Researcher: The target is a RICIN domain-containing protein from Campylobacter, and the sequence may be one domain of it. The binder is a nanobody. Both are numbered sequentially along the chains given here.

Target: MPLAIINPRGSSLTVWALAEGNWVWGYTLDRSIDFGGARLWQVINLGGDIALIKNVRTGNCLHDEGRGVTHRTCNKNSKNQQWELFAMDNGAVMIRSTASNNCLRTEYGDIVQIDSVFSITMEQCTLEPNLDQQWIFIPAPIEASPLLGDK

Starting nanobody: QVQLVESGGGLVQPGGSLRLSCAASGFTFSGISIGWYRQAPGKQRELVARFYGNAKPRYADSVKGRFTISGDNAKNTVYLQMNSLKPEDTAVYYCNALDFSYPPSSGPPVYWGQGTQVTVSS

How does this starting design sit?

Modeller: Mostly through CDR2 and CDR3. In CDR2, Arg50 pairs with the target's Asp115, Tyr52 lies among target residues Trp16, Arg31, Phe35 and Asp115, and Arg58 forms a salt bridge with target Asp30. In CDR3, Phe100, Pro104 and Pro108 cover an aromatic and greasy patch around target Trp16, Trp23, Trp25 and Val117, while the backbones of Ser105 and Gly107 hydrogen-bond to target Ser119. All of this is computed, not measured: each effect below comes from comparing how a structure prediction model scores the interfaces.

Researcher: Start in CDR2, with Y52P + R58Y. Tyr52 also hydrogen-bonds with the target's Arg31 and Asp115. What happens when both residues change?

Modeller: The candidate is predicted to leave binding about unchanged, so the parent sequence stays. Pro52 keeps only a backbone hydrogen bond to target Trp16, and Tyr58 still lies against target Arg31 but has no salt bridge. The contacts lost would suggest a weaker complex, so they don't explain the tie.

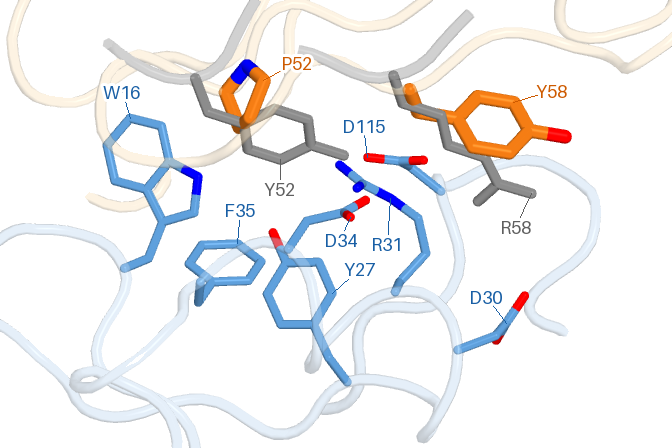
Close-up of Y52P + R58Y, old side chains gray, new ones orange and target residues blue, including Trp16, Arg31, Phe35 and Asp115. Only one of the repeated predictions is pictured each time, with dashes for its possible hydrogen bonds; the text follows the consensus of the predictions, so the two can differ.

Researcher: Now I32A + P103R. Ile32, in CDR1, only grazes the target's Trp16, while Pro103, in CDR3, rests on target Trp23 and Arg67.

Modeller: This pair is predicted to diminish binding, and the parent sequence is kept. Ala32 is as loosely placed as Ile32 was. Arg103 still covers Trp23 and Arg67, but now sets one positive charge near another, which may be part of the cost. The two mutations aren't separated.

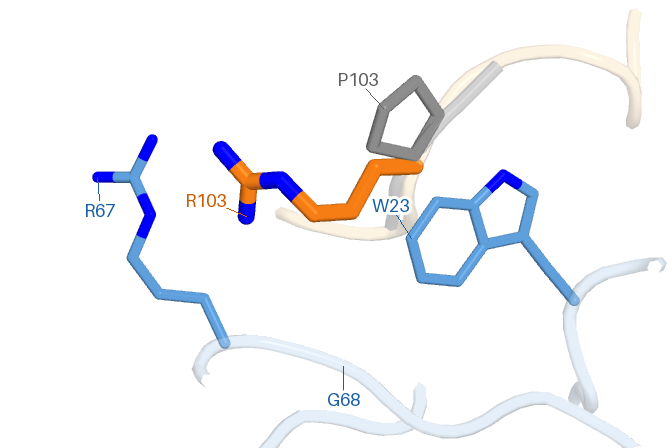
Close-up of P103R beside target residues Trp23, Arg67 and Gly68.

Researcher: What about larger aromatics in CDR3, L98W + S106Y? Leu98 sits against target Ile114 and Asp115, and Ser106 has only loose contacts, near Glu107, Val112 and Ser119.

Modeller: The candidate is predicted to destabilize the complex, so neither mutation is carried forward. Trp98 does gain target Val112, but Tyr106 finds only a glancing contact with Arg67. Elsewhere, the binder's Tyr52 comes off target Trp16. Perhaps the bulk disturbs its neighbors, though the pair can't say which residue is responsible.

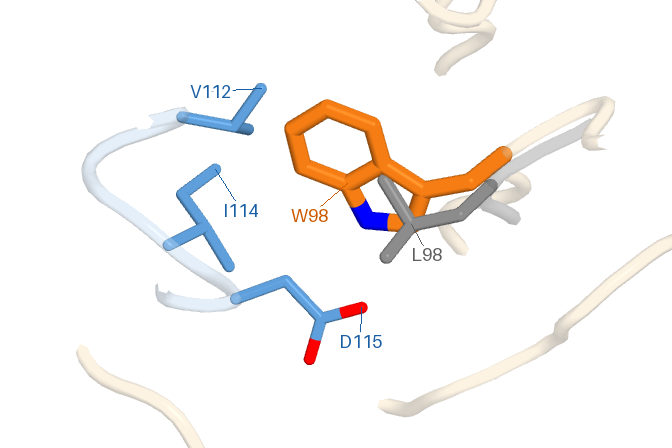
Close-up of L98W with target residues Val112, Ile114 and Asp115.

Researcher: Take position 58 alone, then: R58T. The arginine bridges to the target's Asp30 and lies along its Arg31.

Modeller: By itself, this mutation is predicted to diminish binding, and Arg58 stays. Thr58 still touches target Arg31, but the salt bridge with Asp30 is gone. A short, uncharged side chain probably can't replace both the charge and the reach of arginine.

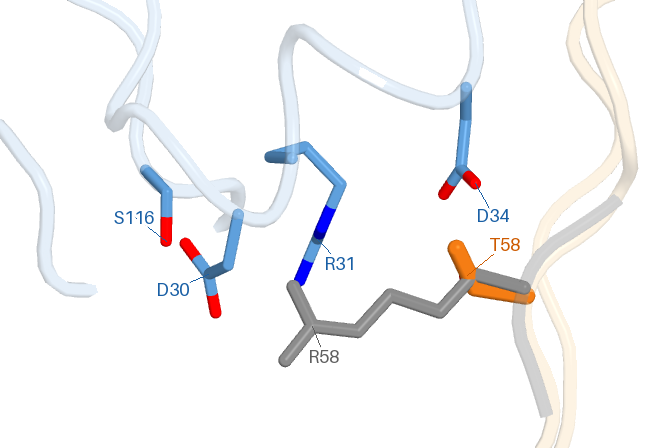
Close-up of R58T with target residues Asp30, Arg31, Asp34 and Ser116.

Researcher: And P108K, also alone? Pro108, in CDR3, rests on target Trp25 and Val117.

Modeller: P108K is predicted to destabilize the complex; the parent sequence stands. Lys108 has only loose contacts, and the backbone hydrogen bonds from binder Ser105 and Gly107 to target Ser119 disappear. A likely reason is that a charged, flexible chain suits this greasy patch less well than compact proline.

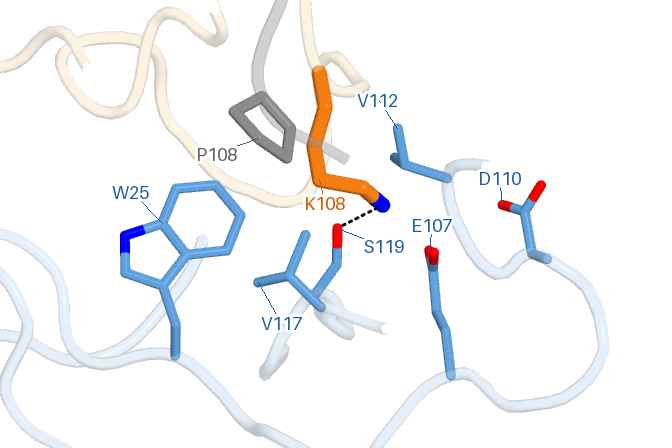
Close-up of P108K with target residues Trp25, Glu107, Asp110, Val112, Val117 and Ser119.

Researcher: Next is a triple, Y52K + P103G + S106G. It replaces Tyr52 and its hydrogen bonds, Pro103 on target Trp23 and Arg67, and the loosely placed Ser106.

Modeller: The triple is predicted to boost binding, and it becomes the new parent sequence. Lys52 forms a salt bridge with target Asp34 and lies against Tyr27 and Phe35. Gly103 makes only loose contacts, while the backbone of Gly106 hydrogen-bonds to target Glu107. Binder Pro104 now reaches target Arg67 and Thr121. Lysine's charge suits the acidic Asp34, but the gain belongs to the three together.

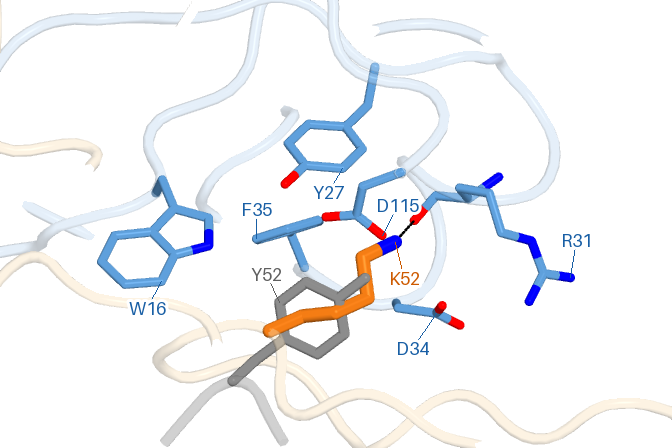
Close-up of Y52K with target residues Trp16, Tyr27, Arg31, Asp34, Phe35 and Asp115.

Researcher: Does R58Y behave differently on this parent? Here Arg58 lies on target Arg31, without the salt bridge to Asp30.

Modeller: It is predicted to make no real difference, so Arg58 remains. Tyr58 also lies on target Arg31, and it removes a like charge from that spot. Tyrosine's large, flat ring may make up for the lost arginine, as the smaller threonine did not.

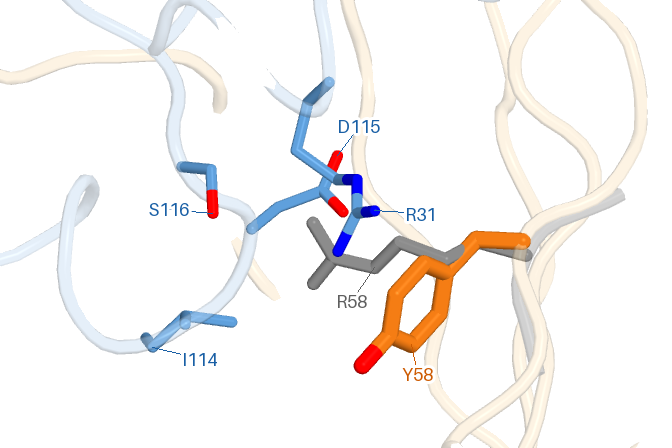
Close-up of R58Y with target residues Arg31, Ile114, Asp115 and Ser116.

Researcher: Now two leucines, A55L + G107L. Ala55, in CDR2, touches target Asp34 and Phe35; Gly107, in CDR3, offers its backbone to target Ser119.

Modeller: This candidate is predicted to destabilize the complex by a large margin, and the parent sequence is retained. Leu55 keeps the same neighbors. Leu107 moves onto target Asp110, Ile111 and Val112 but gives up the hydrogen bond to Ser119, and binder Pro104 loses its own. Added bulk may be crowding the interface, though the pair leaves open at which position.

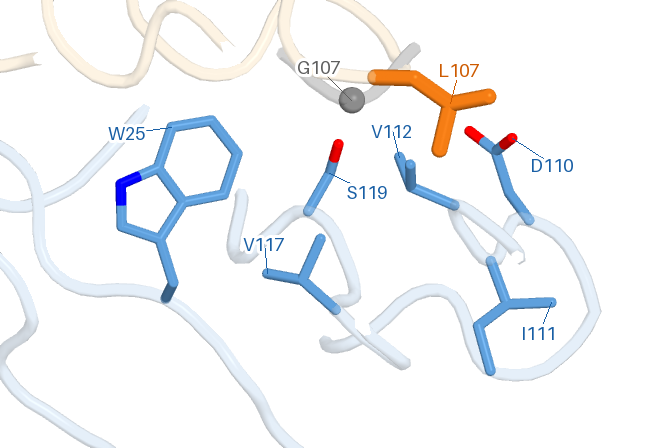
Close-up of G107L with target residues Trp25, Asp110, Ile111, Val112, Val117 and Ser119.

Researcher: Another triple: G53D + F100P + G107V. Gly53 is only near target Trp16, Phe100 covers Trp16, Trp25 and Val117, and Gly107 still holds Ser119.

Modeller: Binding is predicted to stay about level, so nothing is carried forward. Asp53 has no steady contact, Pro100 rests on target Trp16 and Ala17, and Val107 loses the bond to Ser119. In partial exchange, binder Ser33 hydrogen-bonds with target Asp115 and the backbone of Gly31 with Trp16. Gains and losses may offset each other, but the contacts can't settle that.

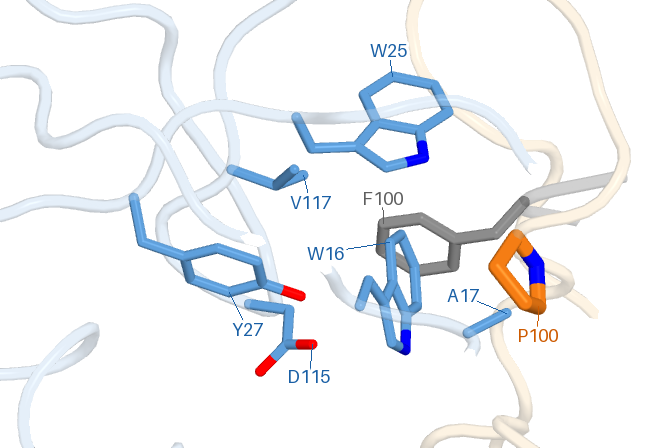
Close-up of F100P with target residues Trp16, Ala17, Trp25, Tyr27, Asp115 and Val117.

Researcher: Try A55W + F100I. The first replaces the small residue beside target Asp34 and Phe35, the second the aromatic ring over Trp16, Trp25 and Val117.

Modeller: The pair is predicted to diminish binding strongly, and the parent sequence remains. Trp55 ends up with no steady target contact, and Ile100 rests on Trp16 and Ala17 but leaves Trp25 and Val117. Tryptophan is probably too large for alanine's place. How much Ile100 adds to the damage is unknown.

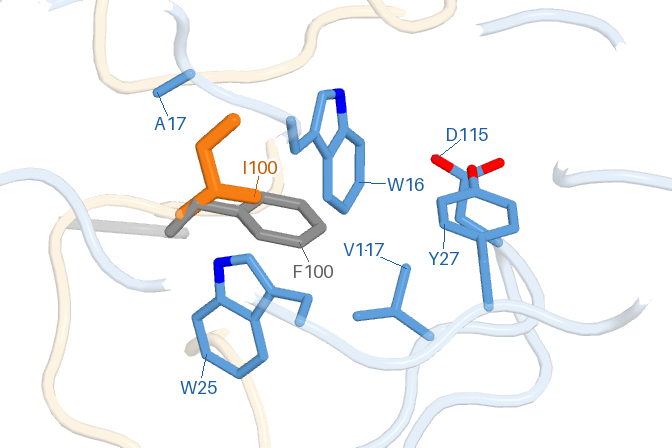
Close-up of F100I with target residues Trp16, Ala17, Trp25, Tyr27, Asp115 and Val117.

Researcher: Still in CDR2, G53F + K56N. Both old residues have only loose contacts, Gly53 with target Trp16 and Lys56 with Asp34.

Modeller: Little changes: the candidate is predicted to be about equal to the parent sequence, which is kept. Phe53 finds no steady partner. Asn56 gains a backbone-to-backbone hydrogen bond with target Asp34, while binder Lys52 moves off Phe35. This edge of CDR2 seems to matter little.

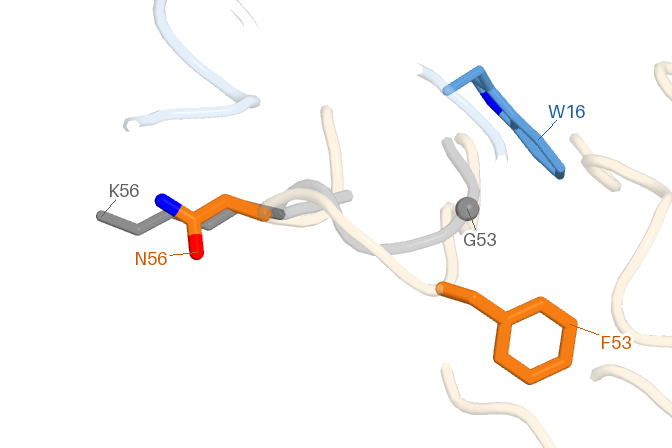
Close-up of G53F + K56N with target residue Trp16.

Researcher: Consider G31L + Y102R, in CDR1 and CDR3. Gly31 is loosely near target Trp16, and Tyr102 loosely near Trp23 and Trp25.

Modeller: Together they are predicted to stabilize the complex, and both enter the parent sequence. Leu31 comes near target Ala17 and Asn22 as well as Trp16, while Arg102 keeps the same loose neighbors. Leucine may add some greasy cover, but these contacts are too slight to explain the gain or divide the credit.

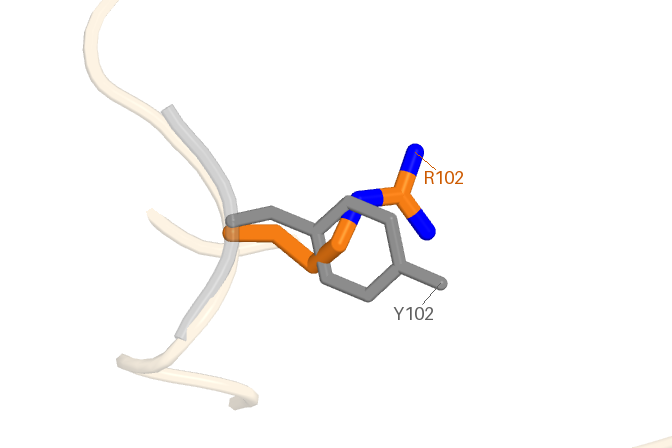
Close-up of Y102R, with no target residue near enough to be drawn.

Researcher: L98I + P104F next. Leu98 lies against target Asp115. Pro104 touches Trp23, Arg67 and Thr121, and its backbone hydrogen-bonds to Ser119.

Modeller: Binding is predicted to diminish, so both old residues stay. Ile98 keeps Asp115, and Phe104 keeps everything but Thr121. Binder Phe100 also loses target Tyr27. These small losses only partly account for the result, and the mutations aren't tested apart.

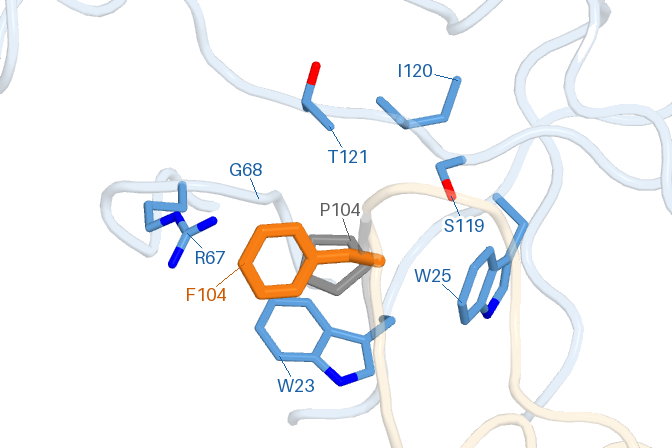
Close-up of P104F with target residues Trp23, Trp25, Arg67, Gly68, Ser119, Ile120 and Thr121.

Researcher: And P104M + P108K? That replaces both prolines, including Pro108 on target Trp25 and Val117.

Modeller: The candidate is predicted to destabilize the complex greatly; the parent sequence holds. Met104 has only loose contacts and Lys108 none that are steady. The backbone bonds of binder Gly106 to Glu107 and Gly107 to Ser119 vanish too. Lysine again looks ill-suited to a greasy patch, as it did alone, but Met104's share is unclear.

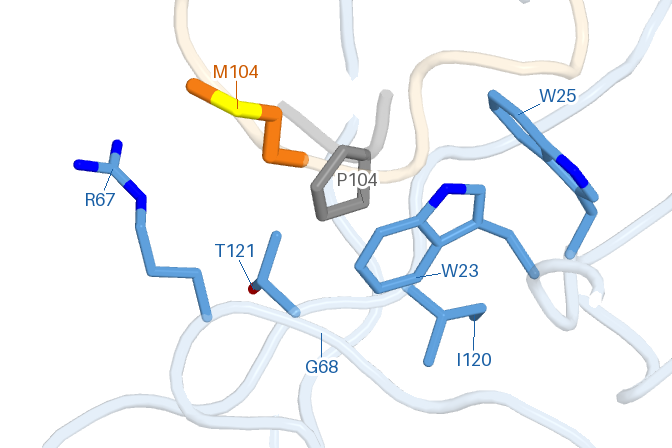
Close-up of P104M with target residues Trp23, Trp25, Arg67, Gly68, Ile120 and Thr121.

Researcher: Then S33I + K52L. Ser33, in CDR1, rests on target Trp16. Lys52 now bridges to Asp115, with Arg31's like charge close by.

Modeller: This one is predicted to diminish binding, and the parent sequence is unchanged. Ile33 still rests on Trp16. Leu52 lies on target Arg31 but cannot form a salt bridge, which may explain part of the loss.

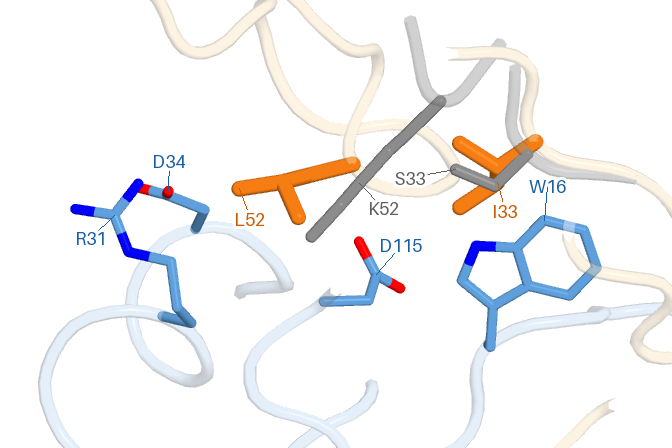
Close-up of S33I + K52L, the old binder laid onto the new pose, with target residues Trp16, Arg31, Asp34 and Asp115.

Researcher: What if the charge at 52 is reversed, with K52D alone? That gives up the bridge to Asp115.

Modeller: K52D is predicted to boost binding, and it joins the parent sequence. Asp52 forms a salt bridge with target Arg31 and hydrogen-bonds with Trp16, and binder Arg58 regains its bridge to Asp30. The attraction to Arg31 seems to outweigh the like charge of nearby Asp115.

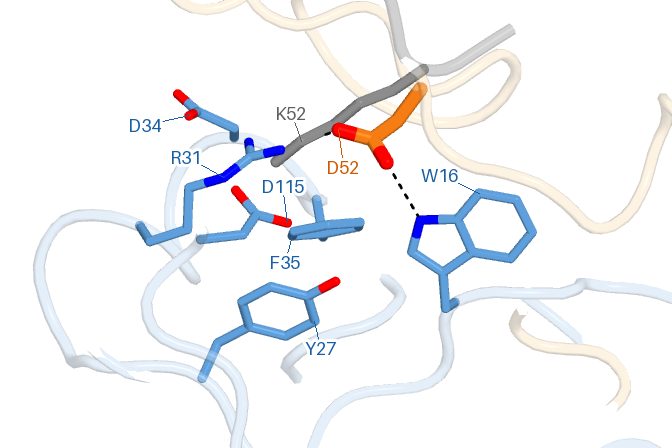
Close-up of K52D with target residues Trp16, Tyr27, Arg31, Asp34, Phe35 and Asp115.

Researcher: Where does that leave the design?

Modeller: The overall best carries G31L + Y52D + Y102R + P103G + S106G, and is predicted to bind far better than the starting design. Whether it really binds is unknown.

Final nanobody: QVQLVESGGGLVQPGGSLRLSCAASGFTFSLISIGWYRQAPGKQRELVARFDGNAKPRYADSVKGRFTISGDNAKNTVYLQMNSLKPEDTAVYYCNALDFSRGPSGGPPVYWGQGTQVTVSS

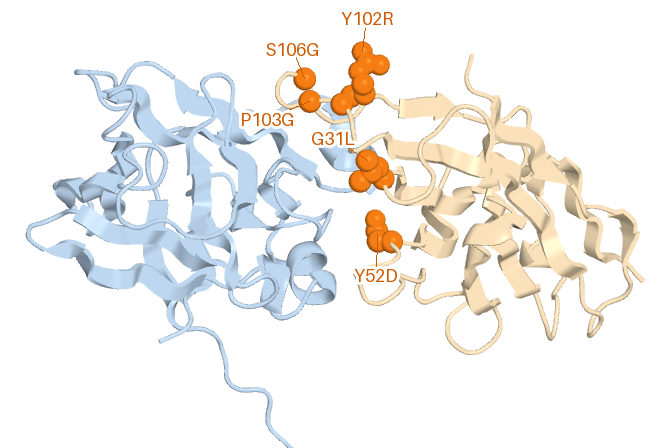
The whole final complex, target pale blue and binder pale orange, with the side chains that differ from the start as orange spheres.

Researcher: So what does this target want from a binder?

Modeller: The predictions favor matching charges in CDR2. Position 52 does best with aspartate facing target Arg31, and position 58 wants arginine near Asp30 or a broad tyrosine on Arg31, not a small threonine. Arg50, never varied, pairs with Asp115.

In CDR3, they favor keeping Pro108 on Trp25 and Val117, and avoiding lysine there. Pro104 is best left alone, though its replacements were tested only in company, as were those of Leu98. Glycines at 103 and 106 belong to a favorable triple, and arginine at 103 to an unfavorable pair.

Bulk calls for caution at 55, where leucine and tryptophan both appear in badly weakened pairs, and at 107, where leucine does too, although valine is tolerated in a triple. Phe100 covers the aromatic patch, yet its need is unsettled: proline passes in one combination, while isoleucine sits in a poor one.